Client: The target is a CBS domain-containing protein from unclassified Candidatus Omnitrophota, possibly just one domain of it.

Target sequence: MVKIKEIMTRNVITVKPDTSVEVIIKILTVRKLTGIPVVDDDNTLLGIVSEKDLLGLLFKHEKLENMKAADYMTRDVESFDIEDSLEHVCTFLLDQAFRRVTVVSEGKLMGIISRTDIIAYIYREYVKKKS

Starting 65-residue minibinder: SRIIREVIEYPGVETEEDMEEAKKLQREFIEIVQEVYGLEESELELSMELNEDNIVRLVAIGEVN

This is the structural model for those sequences.
């Protein structure tokens, strides 16, 4: 079965635990991202700051400039190993409301895989079989 | 005054298409840091390094009064 490392998106923008939340909000807005991984200097995946994490800020009265990624990131990140099969990831994405999951190898961020990545692969395989 | 330091990281570029996207990301990051901190571009020190895993680290440093 095809492994997720073969179809995952490798071009992933990341930030640091001390990155300002205000900077993150603008990155998400400008890049039209729904979340951004937080990594350490060794590229170890520490968490993700998502739109969901940031919605809680509507109820905060603190200045955004004092808030850091580490303060708001989700630490229990849904991730898969780079050697996992596509079938495992697809089953997970069908059962859950996640739009994407991170892909890691020994805790280091390798990429992201989304429903769009999987659908693109499925369509490519369908086209090959029609020809 | 205080020193601010903001960092983004992204995979190193290997194609001309990736280079164009990286340049766009670099400009966007700089503008974001300027807006957040109220700094002019000339007030930011930018540095870029590529590590052994082909990851670019783009660093913006400035002083806020």
């Amino acid at each position: 079965m095809v492994k997720i490392k073969e179809i995952m998106t490798r071009n992933v923008i990341t930030v640091k635990p001390d990155t300002s939340v205000e900077v993150i909000i603008k990155i998400l807005t400008v890049r039209k991202l729904t979340g951004i991984p937080v990594v350490d200097d060794d590229n170890t995946l520490l968490g993700i700051v998502s739109e969901k994490d940031l919605l809680g800020l509507l109820f905060k009265h603190e200045k955004l400039e004092n808030m850091k990624a580490a303060d708001y990131m989700t630490r229990d990140v849904e991730s898969f190993d780079i050697e996992d099969s596509l079938e495992h990831v697809c089953t997970f994405l069908l059962d859950q409301a996640f739009r994407r999951v991170t892909v890691v190898s020994e805790g280091k961020l390798m990429g992201i895989i989304s429903r769009t990545d999987i659908i693109a692969y499925i369509y490519r395989e369908y086209v090959k079989k029609k020809s | 005054s205080r020193i601010i330091r903001e960092v983004i990281e992204y995979p190193g570029v290997e194609t001309e298409e990736d280079m164009e996207e990286a340049k766009k990301l670099q400009r966007e990051f700089i503008e974001i840091v300027q807006e957040v901190y109220g700094l002019e571009e000339s007030e930011l020190e930018l540095s870029m390094e590529l590590n052994e895993d082909n990851i670019v680290r783009l660093v913006a440093i400035g002083e806020v009064n």

Where is the site?

Consultant: It spans an exposed strand, a neighbouring helix and nearby loops, faced mainly by the binder's first strand and first helix. All structures and outcomes here are computed, with no affinity measured.

Client: Do tyrosine in place of Arg2 and aspartate in place of Ile32 make the binder stickier? Arg2 grazes target Glu65; Ile32 rests against target Val23, Lys26, Ile27 and Val30.

Consultant: No, far less sticky by prediction. No reliable binding arrangement emerges. Burying a charge in that greasy patch is the likelier culprit.

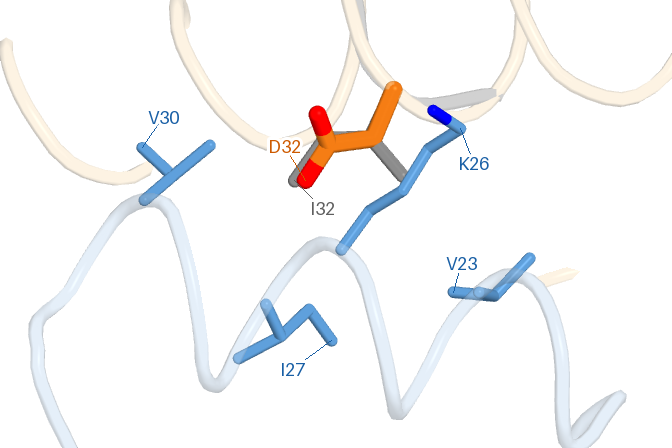
Aspartate in place of Ile32, overlaid on the earlier pose near target Val23, Lys26, Ile27 and Val30, with old side chains gray, new ones orange and target residues blue. The close-ups each come from a single predicted structure, whose polar contacts are dashed; the discussion ignores those that don't recur across predictions.

Client: How do tryptophan in place of Val7 and tyrosine in place of Glu9 alter recognition? Both strand residues touch target Lys16; Glu9 also salt-bridges it and pairs backbones with target Thr14.

Consultant: Predicted recognition worsens sharply. Trp7 and Tyr9 add hydrogen bonds to target Thr19 and Asp41 respectively, but the salt bridge goes, as does binder Arg57's hydrogen bond to Asp41. The rings may crowd this edge.

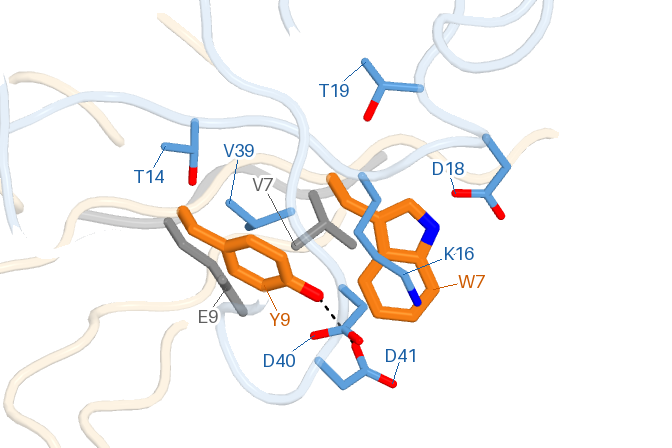
Tryptophan in place of Val7 and tyrosine in place of Glu9, near target Thr14, Lys16 and Asp41.

Client: Assess alanine in place of Glu9, that same strand residue, with phenylalanine in place of Arg57, which binds target Asp41 but sits near the like-charged Lys16.

Consultant: Likely to gain affinity, so this becomes the working design. Ala9 keeps the backbone pairing, Phe57 makes no lasting contact, and binder Glu6 and Val7 add hydrogen bonds to target Ser20 and Thr19. The strand may seat better, though neither edit is isolated.

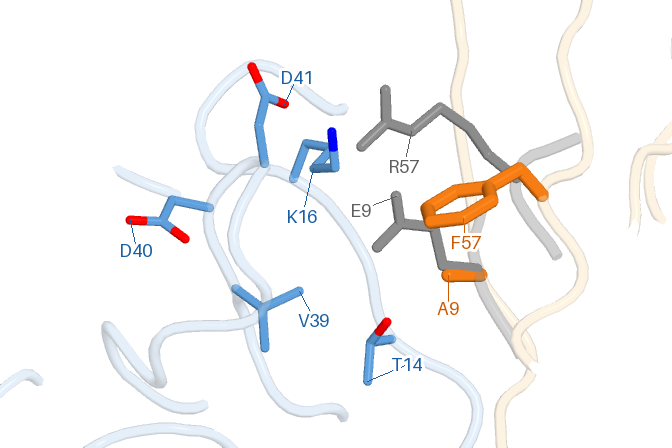
Alanine in place of Glu9 and phenylalanine in place of Arg57, near target Thr14, Lys16 and Asp41.

Client: Does affinity improve with aspartate in place of Leu25 and arginine in place of Val36? On the binder's helix, Leu25 contacts target Ile13 and Arg31; Val36 contacts target Glu22, Val23 and Lys26.

Consultant: No, predicted affinity drops steeply, and the model finds no convincing pose. Both edits probably spoil nonpolar packing with a charge.

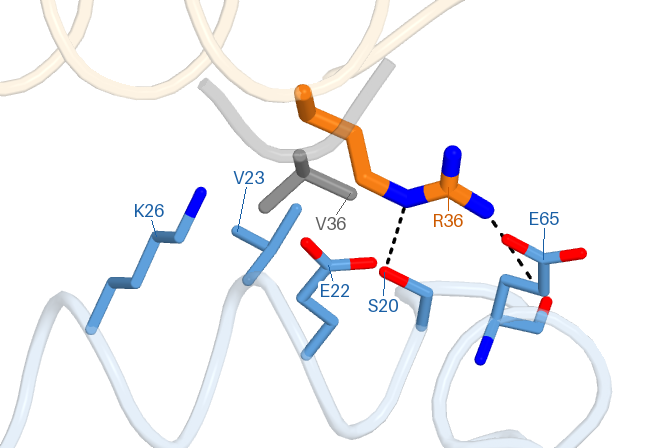
Arginine in place of Val36, near target Glu22, Val23 and Lys26.

Client: Verdict on methionine in place of Tyr10, alanine in place of Val13 and serine in place of Asp18? Tyr10 lies against target Asn11 and Ile13; the others brush Asn11.

Consultant: Strongly detrimental in the prediction. Met10 only skims target Val12, the others lose touch, and binder Pro11 and Gly12 lose backbone bonds to Asn11. Tyrosine's ring may brace this end of the strand.

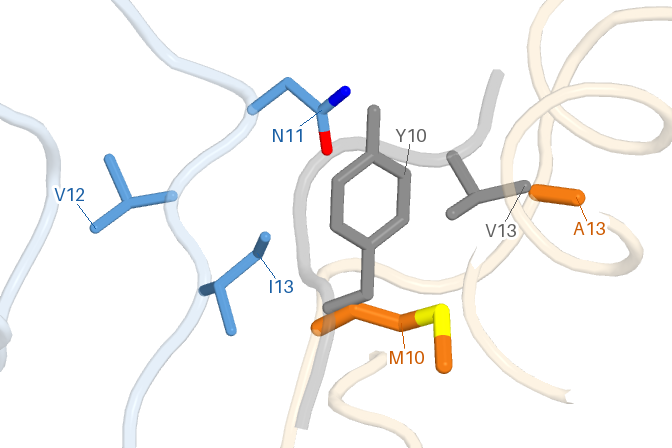
Methionine in place of Tyr10 and alanine in place of Val13, near target Asn11, Val12 and Ile13.

Client: Say we put lysine in place of Glu6 and tyrosine in place of Lys24. Glu6 hydrogen-bonds target Ser20 and touches Val23; Lys24 grazes target Arg31. Gain, loss or no real change?

Consultant: A large predicted loss, with no dependable pose. Lysine cannot accept hydrogen bonds as glutamate does, which may remove an anchor at Ser20.

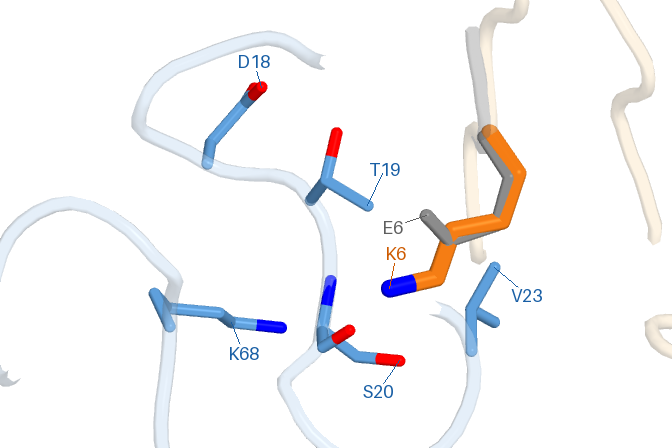
Lysine in place of Glu6, overlaid on the earlier pose near target Ser20 and Val23.

Client: Is the binder stickier with arginine in place of Glu28 and valine in place of Ile32? Glu28 touches target Val30 and salt-bridges Arg31; Ile32 covers the patch around target Val23 and Ile27.

Consultant: No, it is modelled as far less sticky, without a credible docking. Arginine plausibly repels Arg31, while valine may underfill the patch.

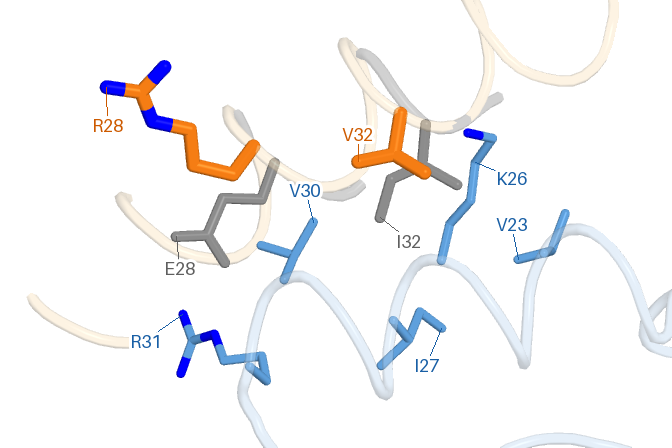
Arginine in place of Glu28 and valine in place of Ile32, overlaid on the earlier pose near target Ile27, Val30 and Arg31.

Client: How does recognition respond to isoleucine in place of Leu25, which contacts target Ile13 and Arg31, and leucine in place of Ile55, barely reaching target Asn43?

Consultant: Computed recognition worsens greatly. Ile25 keeps the same partners and Leu55 settles against Asn43, so the contacts don't explain it.

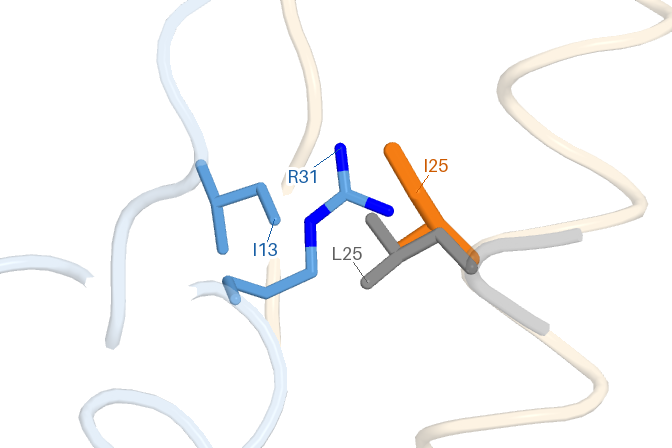
Isoleucine in place of Leu25, near target Ile13 and Arg31.

Client: Assess lysine in place of Arg5, serine in place of Ala9 and isoleucine in place of Val36. Arg5 has no steady partner, Ala9 pairs with target Thr14, and Val36 meets target Glu22, Val23 and Lys26.

Consultant: Predicted affinity probably holds; the working design stays. Ser9 adds a hydrogen bond to Thr14, while Ile36 and binder Glu35 lose packing against Lys26. These small changes may offset each other.

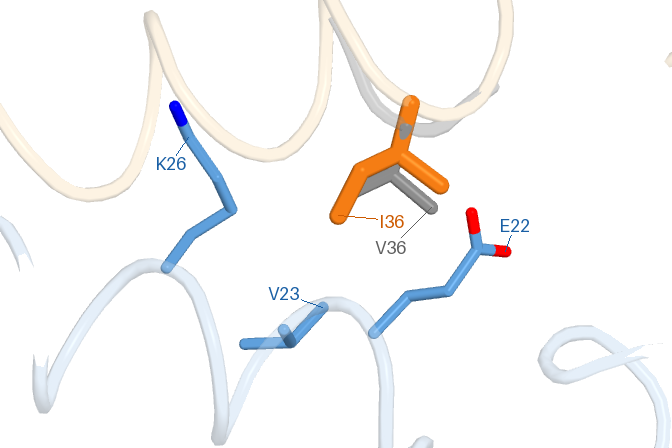
Isoleucine in place of Val36, near target Glu22, Val23 and Lys26.

Client: Does affinity improve with tyrosine in place of Val7 and methionine in place of Glu28? Val7 contacts target Lys16 and Thr19; Glu28 meets target Val30 and Arg31.

Consultant: No, predicted affinity drops. Tyr7 hydrogen-bonds target Asp18 and Met28 reaches target Ile27, but the Arg31 salt bridge disappears and binder Leu25 and Ile32 lose some packing. The added contacts apparently cannot compensate.

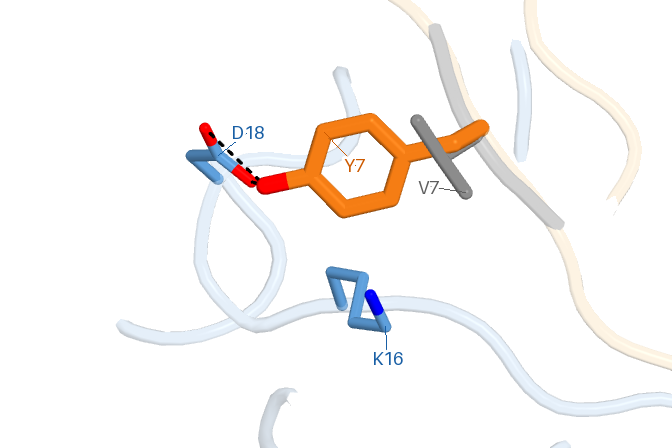
Tyrosine in place of Val7, near target Lys16 and Asp18.

Client: Verdict on histidine in place of Ala9, paired with target Thr14, and tryptophan in place of Glu21, which salt-bridges target Arg31?

Consultant: Predicted to be very detrimental. His9 reaches target Val15, Lys16 and Val39, and Trp21 target Asn11 and Ile13. However, the salt bridge goes, along with strand hydrogen bonds to target Asn11, Thr19 and Ser20. Bulk may unseat the strand.

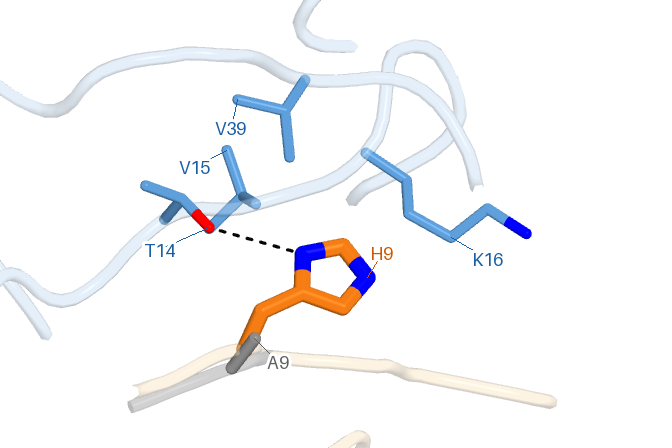
Histidine in place of Ala9, near target Thr14, Val15, Lys16 and Val39.

Client: Say we put leucine in place of Ile8, alanine in place of Gly12 and glutamine in place of Glu21. Ile8 skims target Thr14, Val15 and Ile27, Gly12's backbone bonds target Asn11, and Glu21 pairs with target Arg31. Gain or loss?

Consultant: A large computed loss. Leu8 contacts target Ile13, but Ala12 and Gln21 hold nothing steadily. Either lost polar link could be responsible.

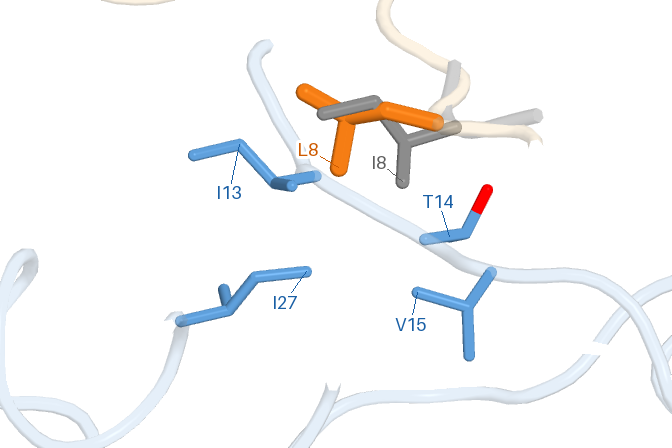
Leucine in place of Ile8, near target Ile13, Thr14, Val15 and Ile27.

Client: Do serine in place of Gly12, the loop residue bonded to target Asn11, and isoleucine in place of Val36, against the target helix, make it stickier?

Consultant: No, far less sticky by prediction. Ser12 loses the backbone bond, while Ile36 keeps valine's partners. Since Ile36 was tolerated earlier, suspicion falls on serine: the loop may need glycine's flexibility.

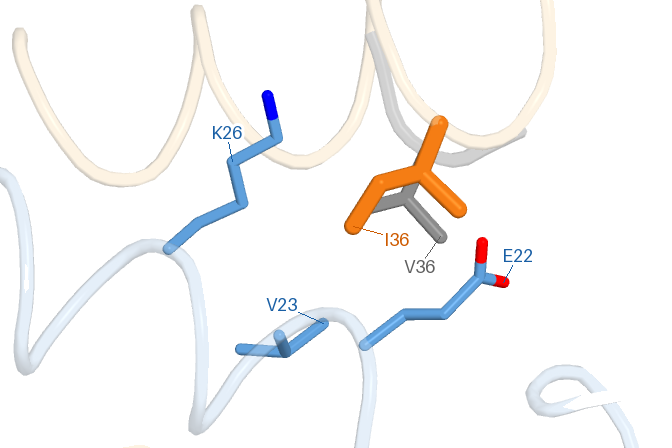
Isoleucine in place of Val36, near target Glu22, Val23 and Lys26.

Client: How do glutamate in place of Val7, leucine in place of Pro11 and arginine in place of Phe57 alter recognition? Val7 contacts target Lys16 and Thr19, Pro11 target Asn11 and Val12, and Phe57 nothing consistently.

Consultant: Predicted recognition improves, making this the working design. Glu7 salt-bridges Lys16, despite lying near target Asp41, whose backbone Arg57 binds again. Leu11 pairs backbones with Val12 and adds packing on target Thr14 and Leu109. Unlike proline, leucine has a backbone NH to donate, which plausibly extends the strand pairing, though no edit earns sole credit.

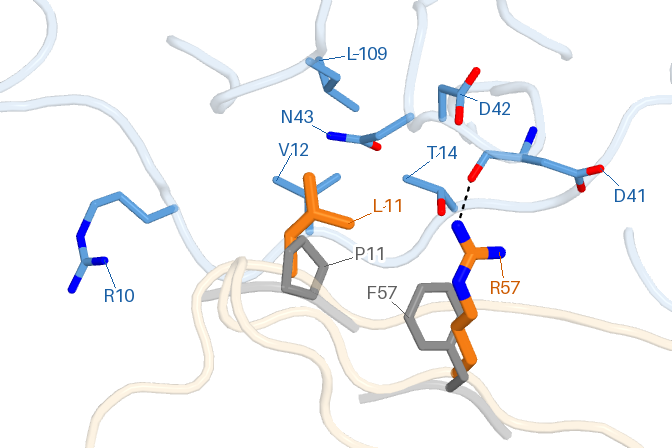
Leucine in place of Pro11 and arginine in place of Phe57, near target Val12, Thr14, Asp41 and Leu109.

Client: Assess phenylalanine in place of Glu7, lysine in place of Glu14 and isoleucine in place of Tyr37. Glu7 salt-bridges target Lys16, Glu14 has no steady partner, and Tyr37 brushes target Ser20.

Consultant: Likely to lose much affinity; no trustworthy pose is predicted. Phenylalanine cannot form that salt bridge, though the other edits may contribute.

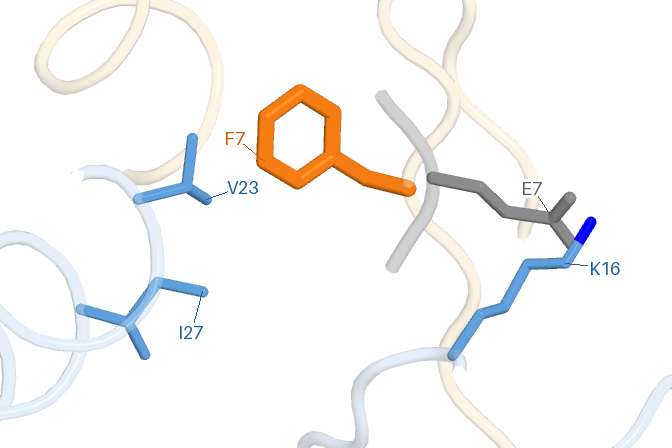
Phenylalanine in place of Glu7, near target Lys16.

Client: Does affinity improve with aspartate in place of Glu14, that unpartnered loop residue, and asparagine in place of Ile55, which rests on target Asn43?

Consultant: No, predicted affinity is steady, and neither edit is kept. Asp14 salt-bridges target Arg10 while Asn55 draws back from Asn43, perhaps an even trade at the rim.

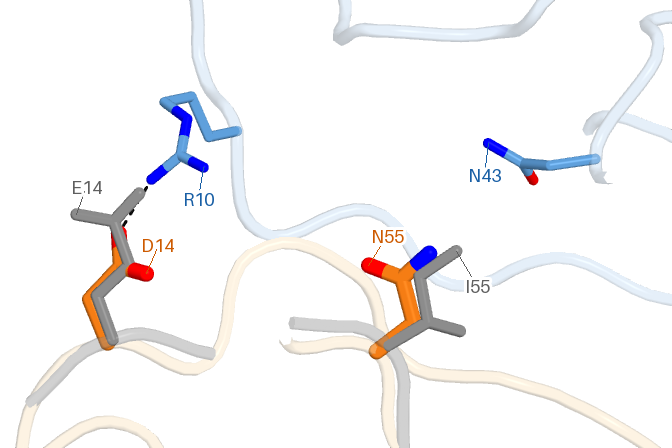
Aspartate in place of Glu14 and asparagine in place of Ile55, near target Arg10 and Asn43.

Client: Verdict on asparagine in place of Ile8, serine in place of Leu11 and asparagine in place of Gly12? Ile8 contacts target Ile27, Leu11 pairs with target Val12, and Gly12 bonds target Asn11.

Consultant: Strongly detrimental, as modelled. The binder shifts: Asn8 bonds the target strand, Ser11 and Asn12 reach target Arg10 and Met110, and binder Glu6 leaves target Ser20 and Val23. The polar replacements seem to favor a poorer alignment.

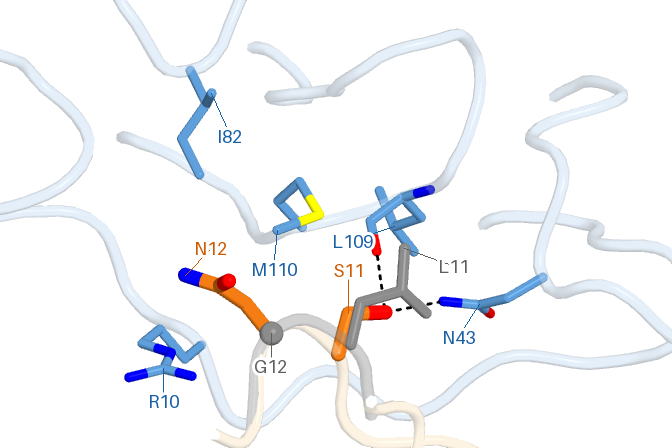
Serine in place of Leu11 and asparagine in place of Gly12, with the old binder overlaid on the new pose near target Arg10, Leu109 and Met110.

Client: Which design comes out best?

Consultant: The one carrying Glu7, Ala9 and Leu11, with Arg57 restored. Its modelled interface is confident, and it is predicted to bind far better than the start: SRIIREEIAYLGVETEEDMEEAKKLQREFIEIVQEVYGLEESELELSMELNEDNIVRLVAIGEVN

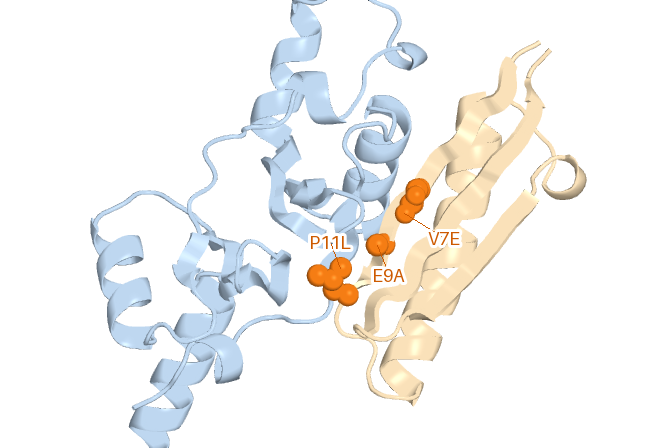
The whole final complex, with target pale blue, binder pale orange and side chains differing from the start as orange spheres.

Client: What does this target want from a binder?

Consultant: The predictions favor a strand paired with target Val12 and Thr14, with a small residue at binder position 9, tyrosine at 10, leucine at 11 and glycine at 12. Binder Glu6 and Glu7 anchor it at target Ser20 and Lys16.

On the binder's helix, they favor nonpolar Leu25, Ile32 and valine or isoleucine at 36, covering target Ile13, Val23 and Ile27, with Glu21 and Glu28 facing target Arg31.

They disfavor aromatic rings at binder positions 7 and 9, charges on that nonpolar face, loss of those glutamates and replacement of Gly12. Because the edits come in groups, each preference remains an inference.